# A minibinder against a Lysobacter heme oxygenase

The binder covered a mostly helical surface of the biliverdin-producing heme oxygenase from Lysobacter, where hydrophobic side chains lay among arginines and beside an acidic loop. It was 68 residues long and made most of its contacts through its first two helices.

Target: MSLGPVRSHLRHATASAHGRVDALLPDGVTKHRDYAAYLRAMHRFVATSALPDGARDRYLPLLSDDLQTLGIVGEATPADAEPEDRYERLGWAYVFEGSSLGARLLLRQASALGFDGSAGARYLNEHAASSGWPDLLRQLEDATPDAGQLDRLVAASHRAFAAVEAALRDALRVEKEGTE

Starting binder: MSRERARELFLKLYRIVIAFIWEDEEIVDEVVAFYDKYFSSYDDFEDLDEEEIEDFIDYVIRRARRYF

A model of the two together, with the target as the first chain:
Amino acid sequence: MSLGPVRSHLRHATASAHGRVDALLPDGVTKHRDYAAYLRAMHRFVATSALPDGARDRYLPLLSDDLQTLGIVGEATPADAEPEDRYERLGWAYVFEGSSLGARLLLRQASALGFDGSAGARYLNEHAASSGWPDLLRQLEDATPDAGQLDRLVAASHRAFAAVEAALRDALRVEKEGTE
Amino acid sequence: MSRERARELFLKLYRIVIAFIWEDEEIVDEVVAFYDKYFSSYDDFEDLDEEEIEDFIDYVIRRARRYF
């Protein structure tokens, strides 16, 4: 399989950032504590990050419901204004929509914990079924960024990965402290 | 095959997909279908064919090498 040039560049440029996020949940969400941390982190990320149009309205209520099912009060933080730059928006979308395929596996792990699309895994069920990733790939394939636009795209993806990483580190700390 | 061994094999599969081929929709869907076939009921782990699962993992690893 051959990736398009923008997609290939993004994958290469962000591989280390992706690896740092993966390392925080190396077994995914097979344990209740890890799933709770995942939901806290994604709730924060979706509430505060640049997202594709309509994504916050679609997903934030589902994450709030899932947290409530686990007995957790989600903290809401107002989002900043969306970036005006198309390539900055694509960079954030790459990270968010890139997680939708992994959500298909995580949904099965959450099912083993007793959660599903009716209760406890409403976010994973909706995100895993979305067409956001293939739609994003089509936008990247059609994009012809100049060097500066490509740099902004990459920089935005790094900021998005950093936001996920920070959210997961905080969530894991909260869950670890809750069990001590 | 024991529940613990089955869980270990599925975690190995998860790690490979997430680390190397997470963006490949076709292979992720194949992994999900494999999961749904063999792991949809945790009550039946004793009847799982370990060789078939390991063969599938080897297939996924071969597929993943295109991303290394």

All structures and effects below are unverified predictions from a structural model, with nothing measured. Each mutant was made from and compared with the best design so far, called the reference.

## Helix 2 and the helix 1 aromatics

The first replacement, D36V, changed a helix 2 aspartate that formed a salt bridge with target R108. With valine there, predicted engagement was severely impaired. The mutant could not be placed reliably on the target, perhaps because it lacked that charge pair.

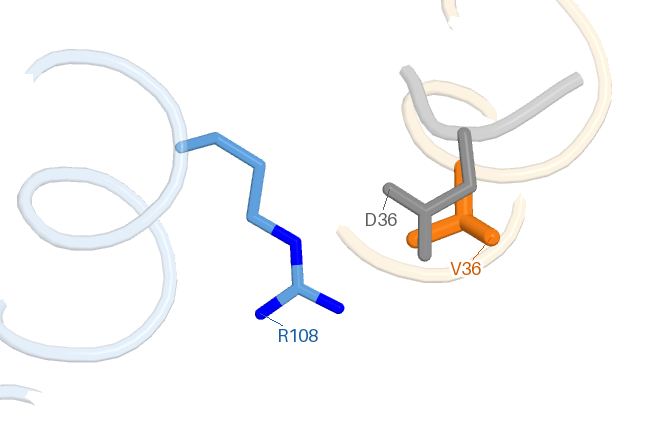
D36V near target R108, overlaid on the reference pose, with the old side chain gray, the new one orange and target residues blue, as in all close-ups. In every panel, a dashed line is a polar contact in that particular model; the text counts only contacts that most of the models share.

W22L replaced a helix 1 tryptophan that nestled against target H18, Y94, G98 and W133. Next to the reference, this mutant was predicted to bind far worse. Its placement was also uncertain, and leucine was probably too small for the space the indole ring had filled.

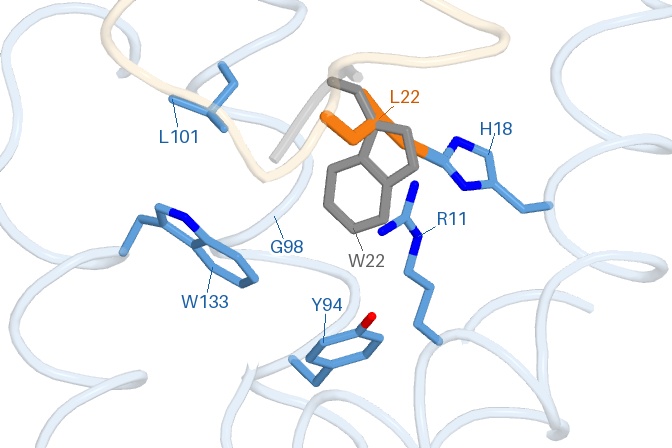
W22L with target R11, H18, Y94, G98, L101 and W133.

Y14L changed the helix 1 tyrosine lying across target D27, G28, L105, L106 and Q109. Grafting it onto the reference greatly loosened the modelled grip. Leucine made no lasting contact, although binder W22 gained a hydrogen bond to target H18. A broad ring seemed better suited to spanning the target's loop and helix.

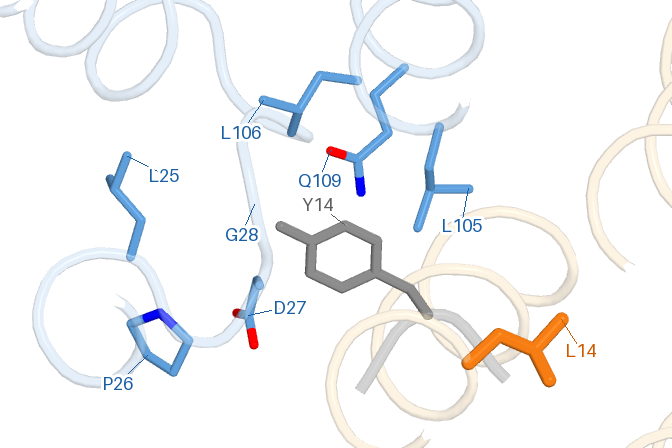
Y14L with target D27, G28, L105, L106 and Q109.

## Edges of the interface

L11W enlarged a helix 1 leucine that rested on target D27. Once the binder took it on, expected engagement fell sharply. Tryptophan reached target T30 and Q109 instead, while binder W22 gained a hydrogen bond to target H18 and binder V32 met target L105. These contacts did not explain the loss.

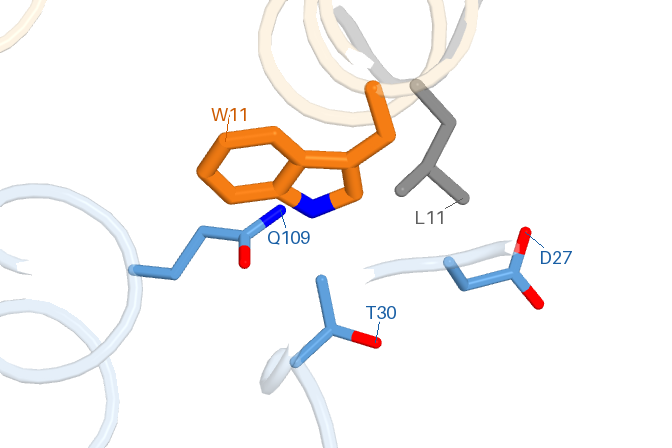
L11W with target D27, T30 and Q109.

Y42T shortened a loop tyrosine that leaned on target A112. The mutant was predicted to bind about as well as the reference and was not kept. Threonine had no persistent partner, suggesting that the original contact contributed little.

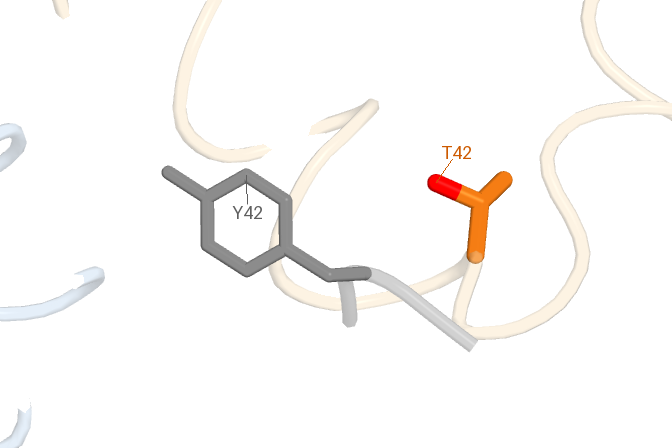
Y42T, with the old binder overlaid on the new pose and no target residue near enough to draw.

D24V altered the loop between helices 1 and 2, where aspartate touched target M1. Adding it weakened the computed grip. Valine stayed clear of the target, and binder F20 and E23 lost bonds to target R11 and R7, respectively. Binder E25 picked up target R7 and W133, and binder I21 met target L101. A branched hydrophobic residue may have suited this turn poorly and shifted its neighbours.

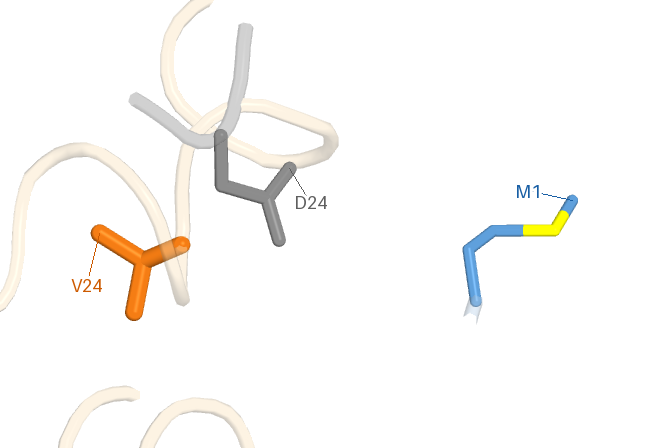
D24V with target M1.

## The face of helix 1

I18H replaced a helix 1 isoleucine that sat against target D22. With histidine in place, predicted engagement was enhanced, and this mutant became the reference. The ring kept the contact and added a hydrogen bond, plausibly giving the carboxylate a more suitable partner. Nearby, binder I21 settled onto target L101 and L105, and the backbone of binder W22 bonded to target R7. Binder F20 and E23 gave up their bonds to target R11 and R7, respectively.

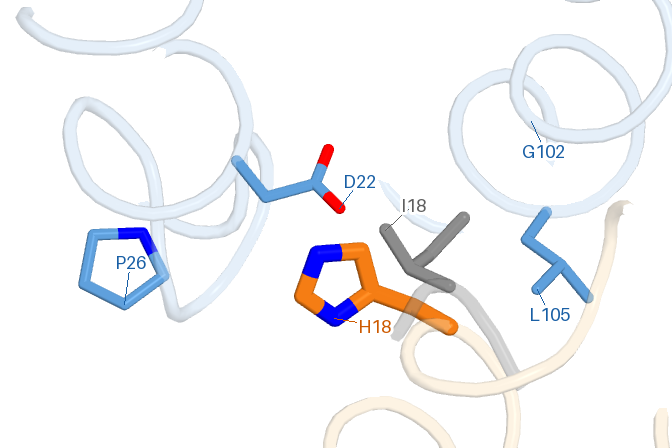
I18H with target D22, P26, G102 and L105.

Y14W enlarged the tyrosine spanning target D27, G28, L105, L106 and Q109. Against the new reference, predicted binding was about equal, and tyrosine stayed. Tryptophan retained most of those contacts and hydrogen-bonded to the backbone of target P26, but binder H18 lost its hydrogen bond to target D22. Gains and losses may have cancelled, with either aromatic ring able to cover the patch.

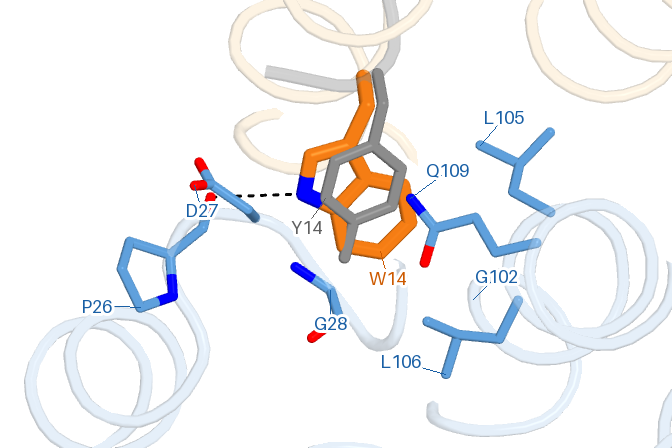
Y14W with target P26, D27, G28, L105, L106 and Q109.

W22E put an acid in place of the tryptophan, which now lay among target H18, Y94, V95, G98, L101 and F161 and hydrogen-bonded to the G98 backbone. Introducing it loosened the modelled grip drastically. Glutamate formed a salt bridge with target R11 and a hydrogen bond with target H18, but left the hydrophobic pocket vacant. As with leucine, the missing bulk was the likely problem.

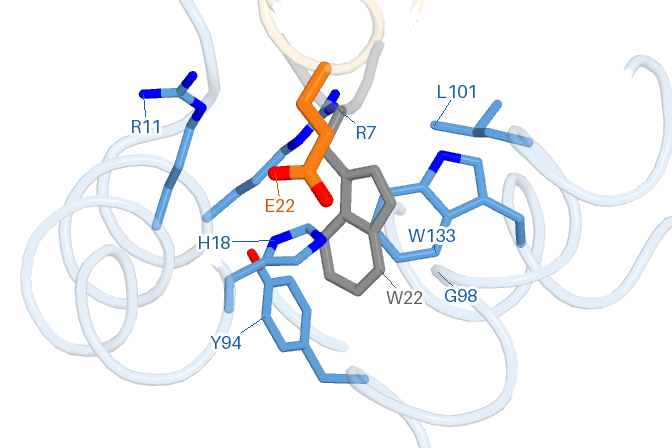
W22E with target R7, R11, H18, Y94, G98, L101 and W133.

R15M removed the helix 1 arginine that paired with target D27. With this replacement, engagement was expected to be much poorer. Methionine only grazed target P26 and D27, so a long side chain without the charge apparently did not suffice.

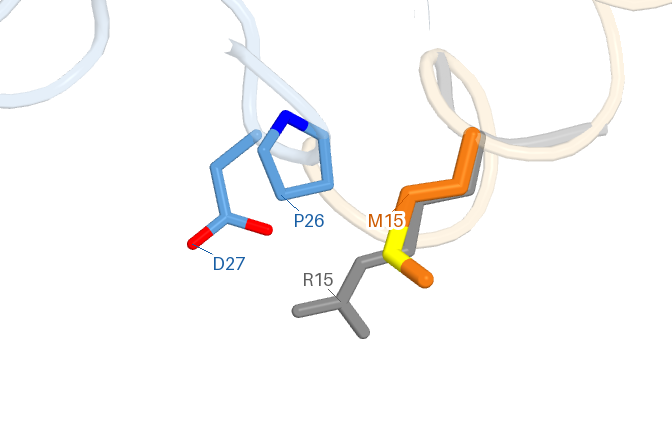
R15M with target P26 and D27.

I21V trimmed the helix 1 isoleucine resting on target L101 and L105. Compared with the reference, the mutant bound far worse in the model. Valine held no stable contact, and binder W22 lost its hydrogen bonds to target R7 and G98 and its contact with L101. Binder F20 and E23 regained their earlier bonds. The disturbance around the tryptophan may have mattered more than the missing methyl group.

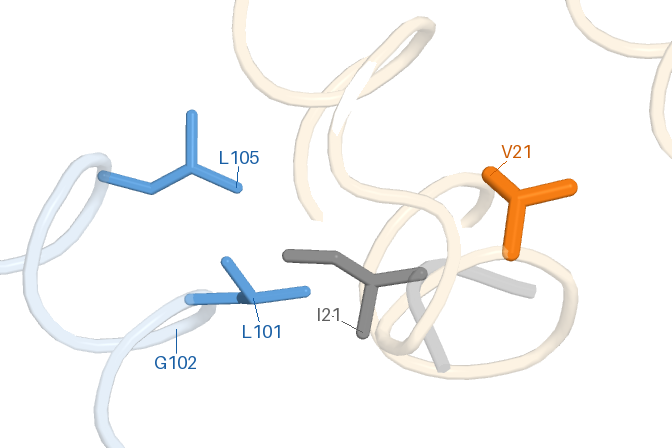
I21V with target L101, G102 and L105.

## Across from the target's arginines

D36R reversed the charge of the helix 2 aspartate paired with target R108. Grafting it onto the reference badly weakened the predicted grip. No dependable binding pose emerged. Like charges would repel here, and together with the valine result this pointed to a need for an acid.

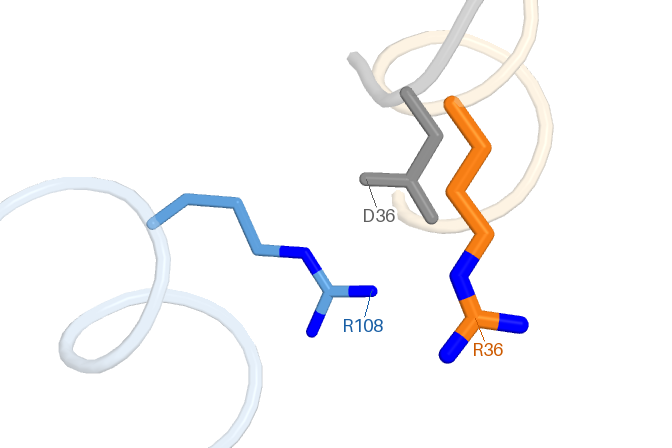
D36R near target R108, overlaid on the reference pose.

E23N changed the glutamate at the end of helix 1, which lay against target R11 in a salt bridge. When the binder carried asparagine, computed engagement was impaired. The amide still touched and hydrogen-bonded to R11, but a shorter, neutral side chain was presumably a poorer match for it.

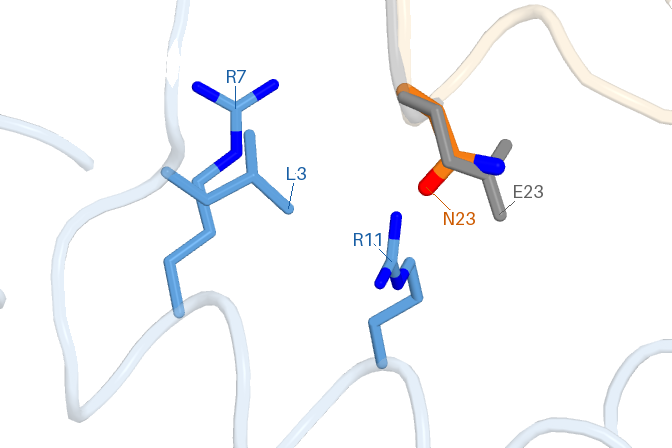
E23N with target L3, R7 and R11.

## The middle and end of helix 1

Y14L was tried again, now alongside binder H18, with the tyrosine still covering target D27, G28, L105, L106 and Q109. Relative to the reference, predicted binding was far worse. Leucine reached only target L105 and Q109, and binder H18, I21 and W22 each lost some packing. This again suggested that the position needed an aromatic ring.

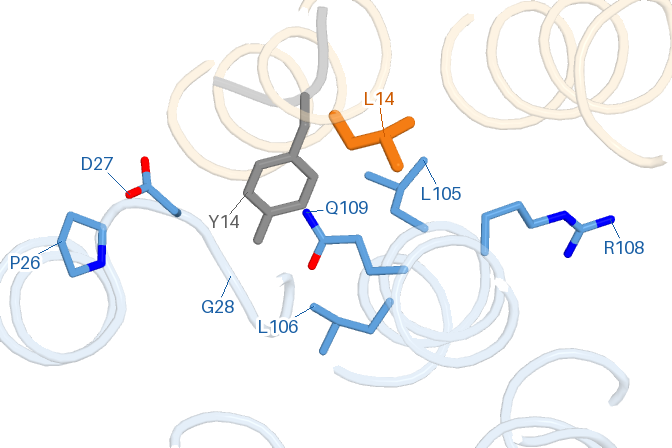
Y14L with target P26, D27, G28, L105, L106 and Q109.

H18Y replaced the binder histidine that touched and hydrogen-bonded to target D22. Putting it into the reference greatly loosened the expected grip. The model could not position this mutant with confidence. Tyrosine can also donate a hydrogen bond, but may have been too long for a space that accommodated isoleucine and histidine.

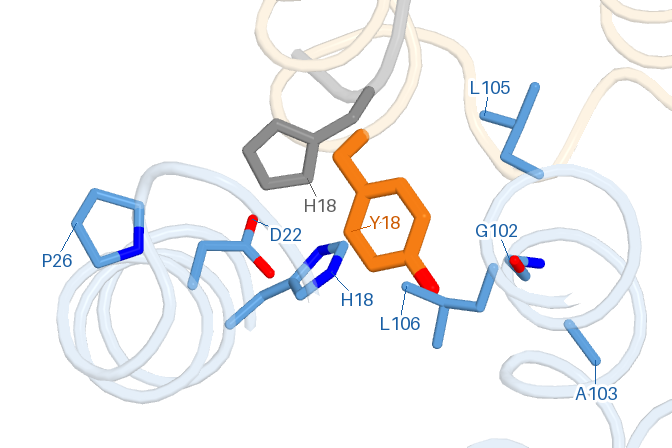
Binder H18Y with target H18, D22, P26, G102, L105 and L106.

E23D shortened the glutamate paired with target R11 while keeping its charge. With aspartate there, predicted engagement dropped steeply. It formed salt bridges with both target R7 and R11 and touched W133, yet binder I21 left target L101 and L105, and binder W22 lost its backbone bond to R7. The shorter acid may have pulled the helix out of position. Since asparagine also fell short, reach seemed important.

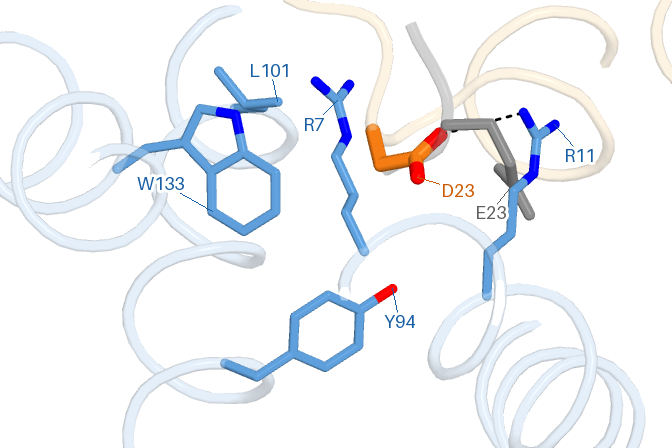
E23D with target R7, R11, Y94, L101 and W133, the old binder overlaid on the new pose.

I21A cut the isoleucine on target L101 and L105 back to a methyl group. Next to the reference, this mutant was predicted to bind better, and it was kept. Alanine merely brushed L101, but binder V28 met target L105, and binder E25 switched its salt bridge from target R7 to R104. Given the valine result, smaller was not simply better. Alanine favors helices and lacks a branch near the backbone, which may have helped the binder settle.

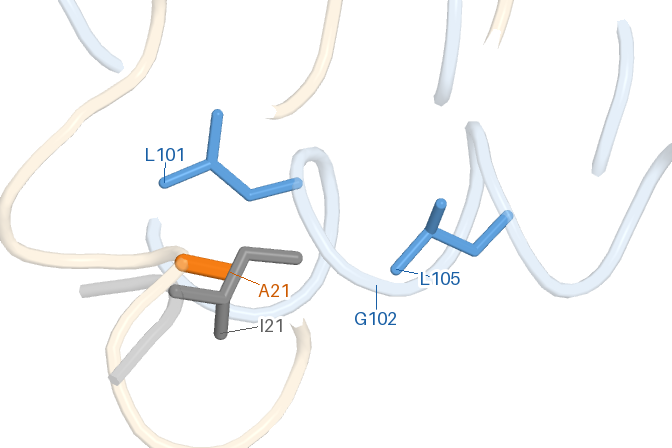
I21A with target L101, G102 and L105.

## What this target wants

The best design was I18H+I21A. It was predicted to bind far better than the start, with a confidently modelled interface.

Final binder: MSRERARELFLKLYRIVHAFAWEDEEIVDEVVAFYDKYFSSYDDFEDLDEEEIEDFIDYVIRRARRYF

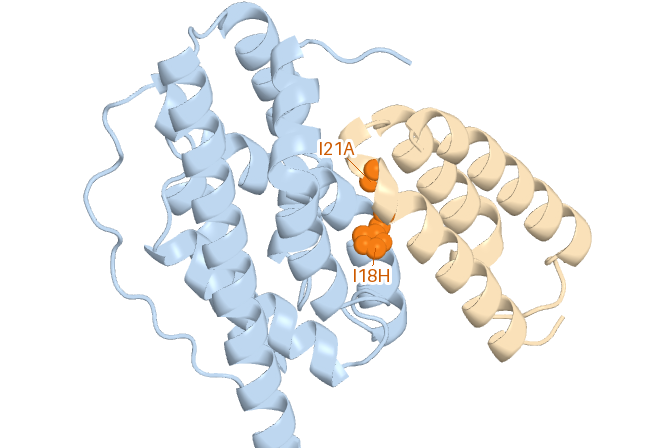
The final complex, with the target pale blue, the binder pale orange and the side chains that differ from the start as orange spheres.

The predictions favored two aromatic anchors on the binder: tryptophan at 22, in the pocket around target Y94, G98 and W133, and tyrosine or tryptophan at 14, across target D27, G28, L105 and L106. Between them, they preferred histidine at 18, facing target D22, and alanine at 21, beside target L101.

They also favored complementary charges, with binder R15 opposite target D27, binder E23 opposite target R11, and binder D36 opposite target R108. Binder E25 and D29 both paired with target R104, though neither was varied. Position 42 tolerated threonine and appeared to matter little.

The models argued against shrinking either anchor, removing or reversing the tested charges, and shortening E23. They also disfavored tryptophan at 11, tyrosine at 18, and valine at 21 or 24. New salt bridges did not rescue mutants that gave up the hydrophobic packing around binder W22.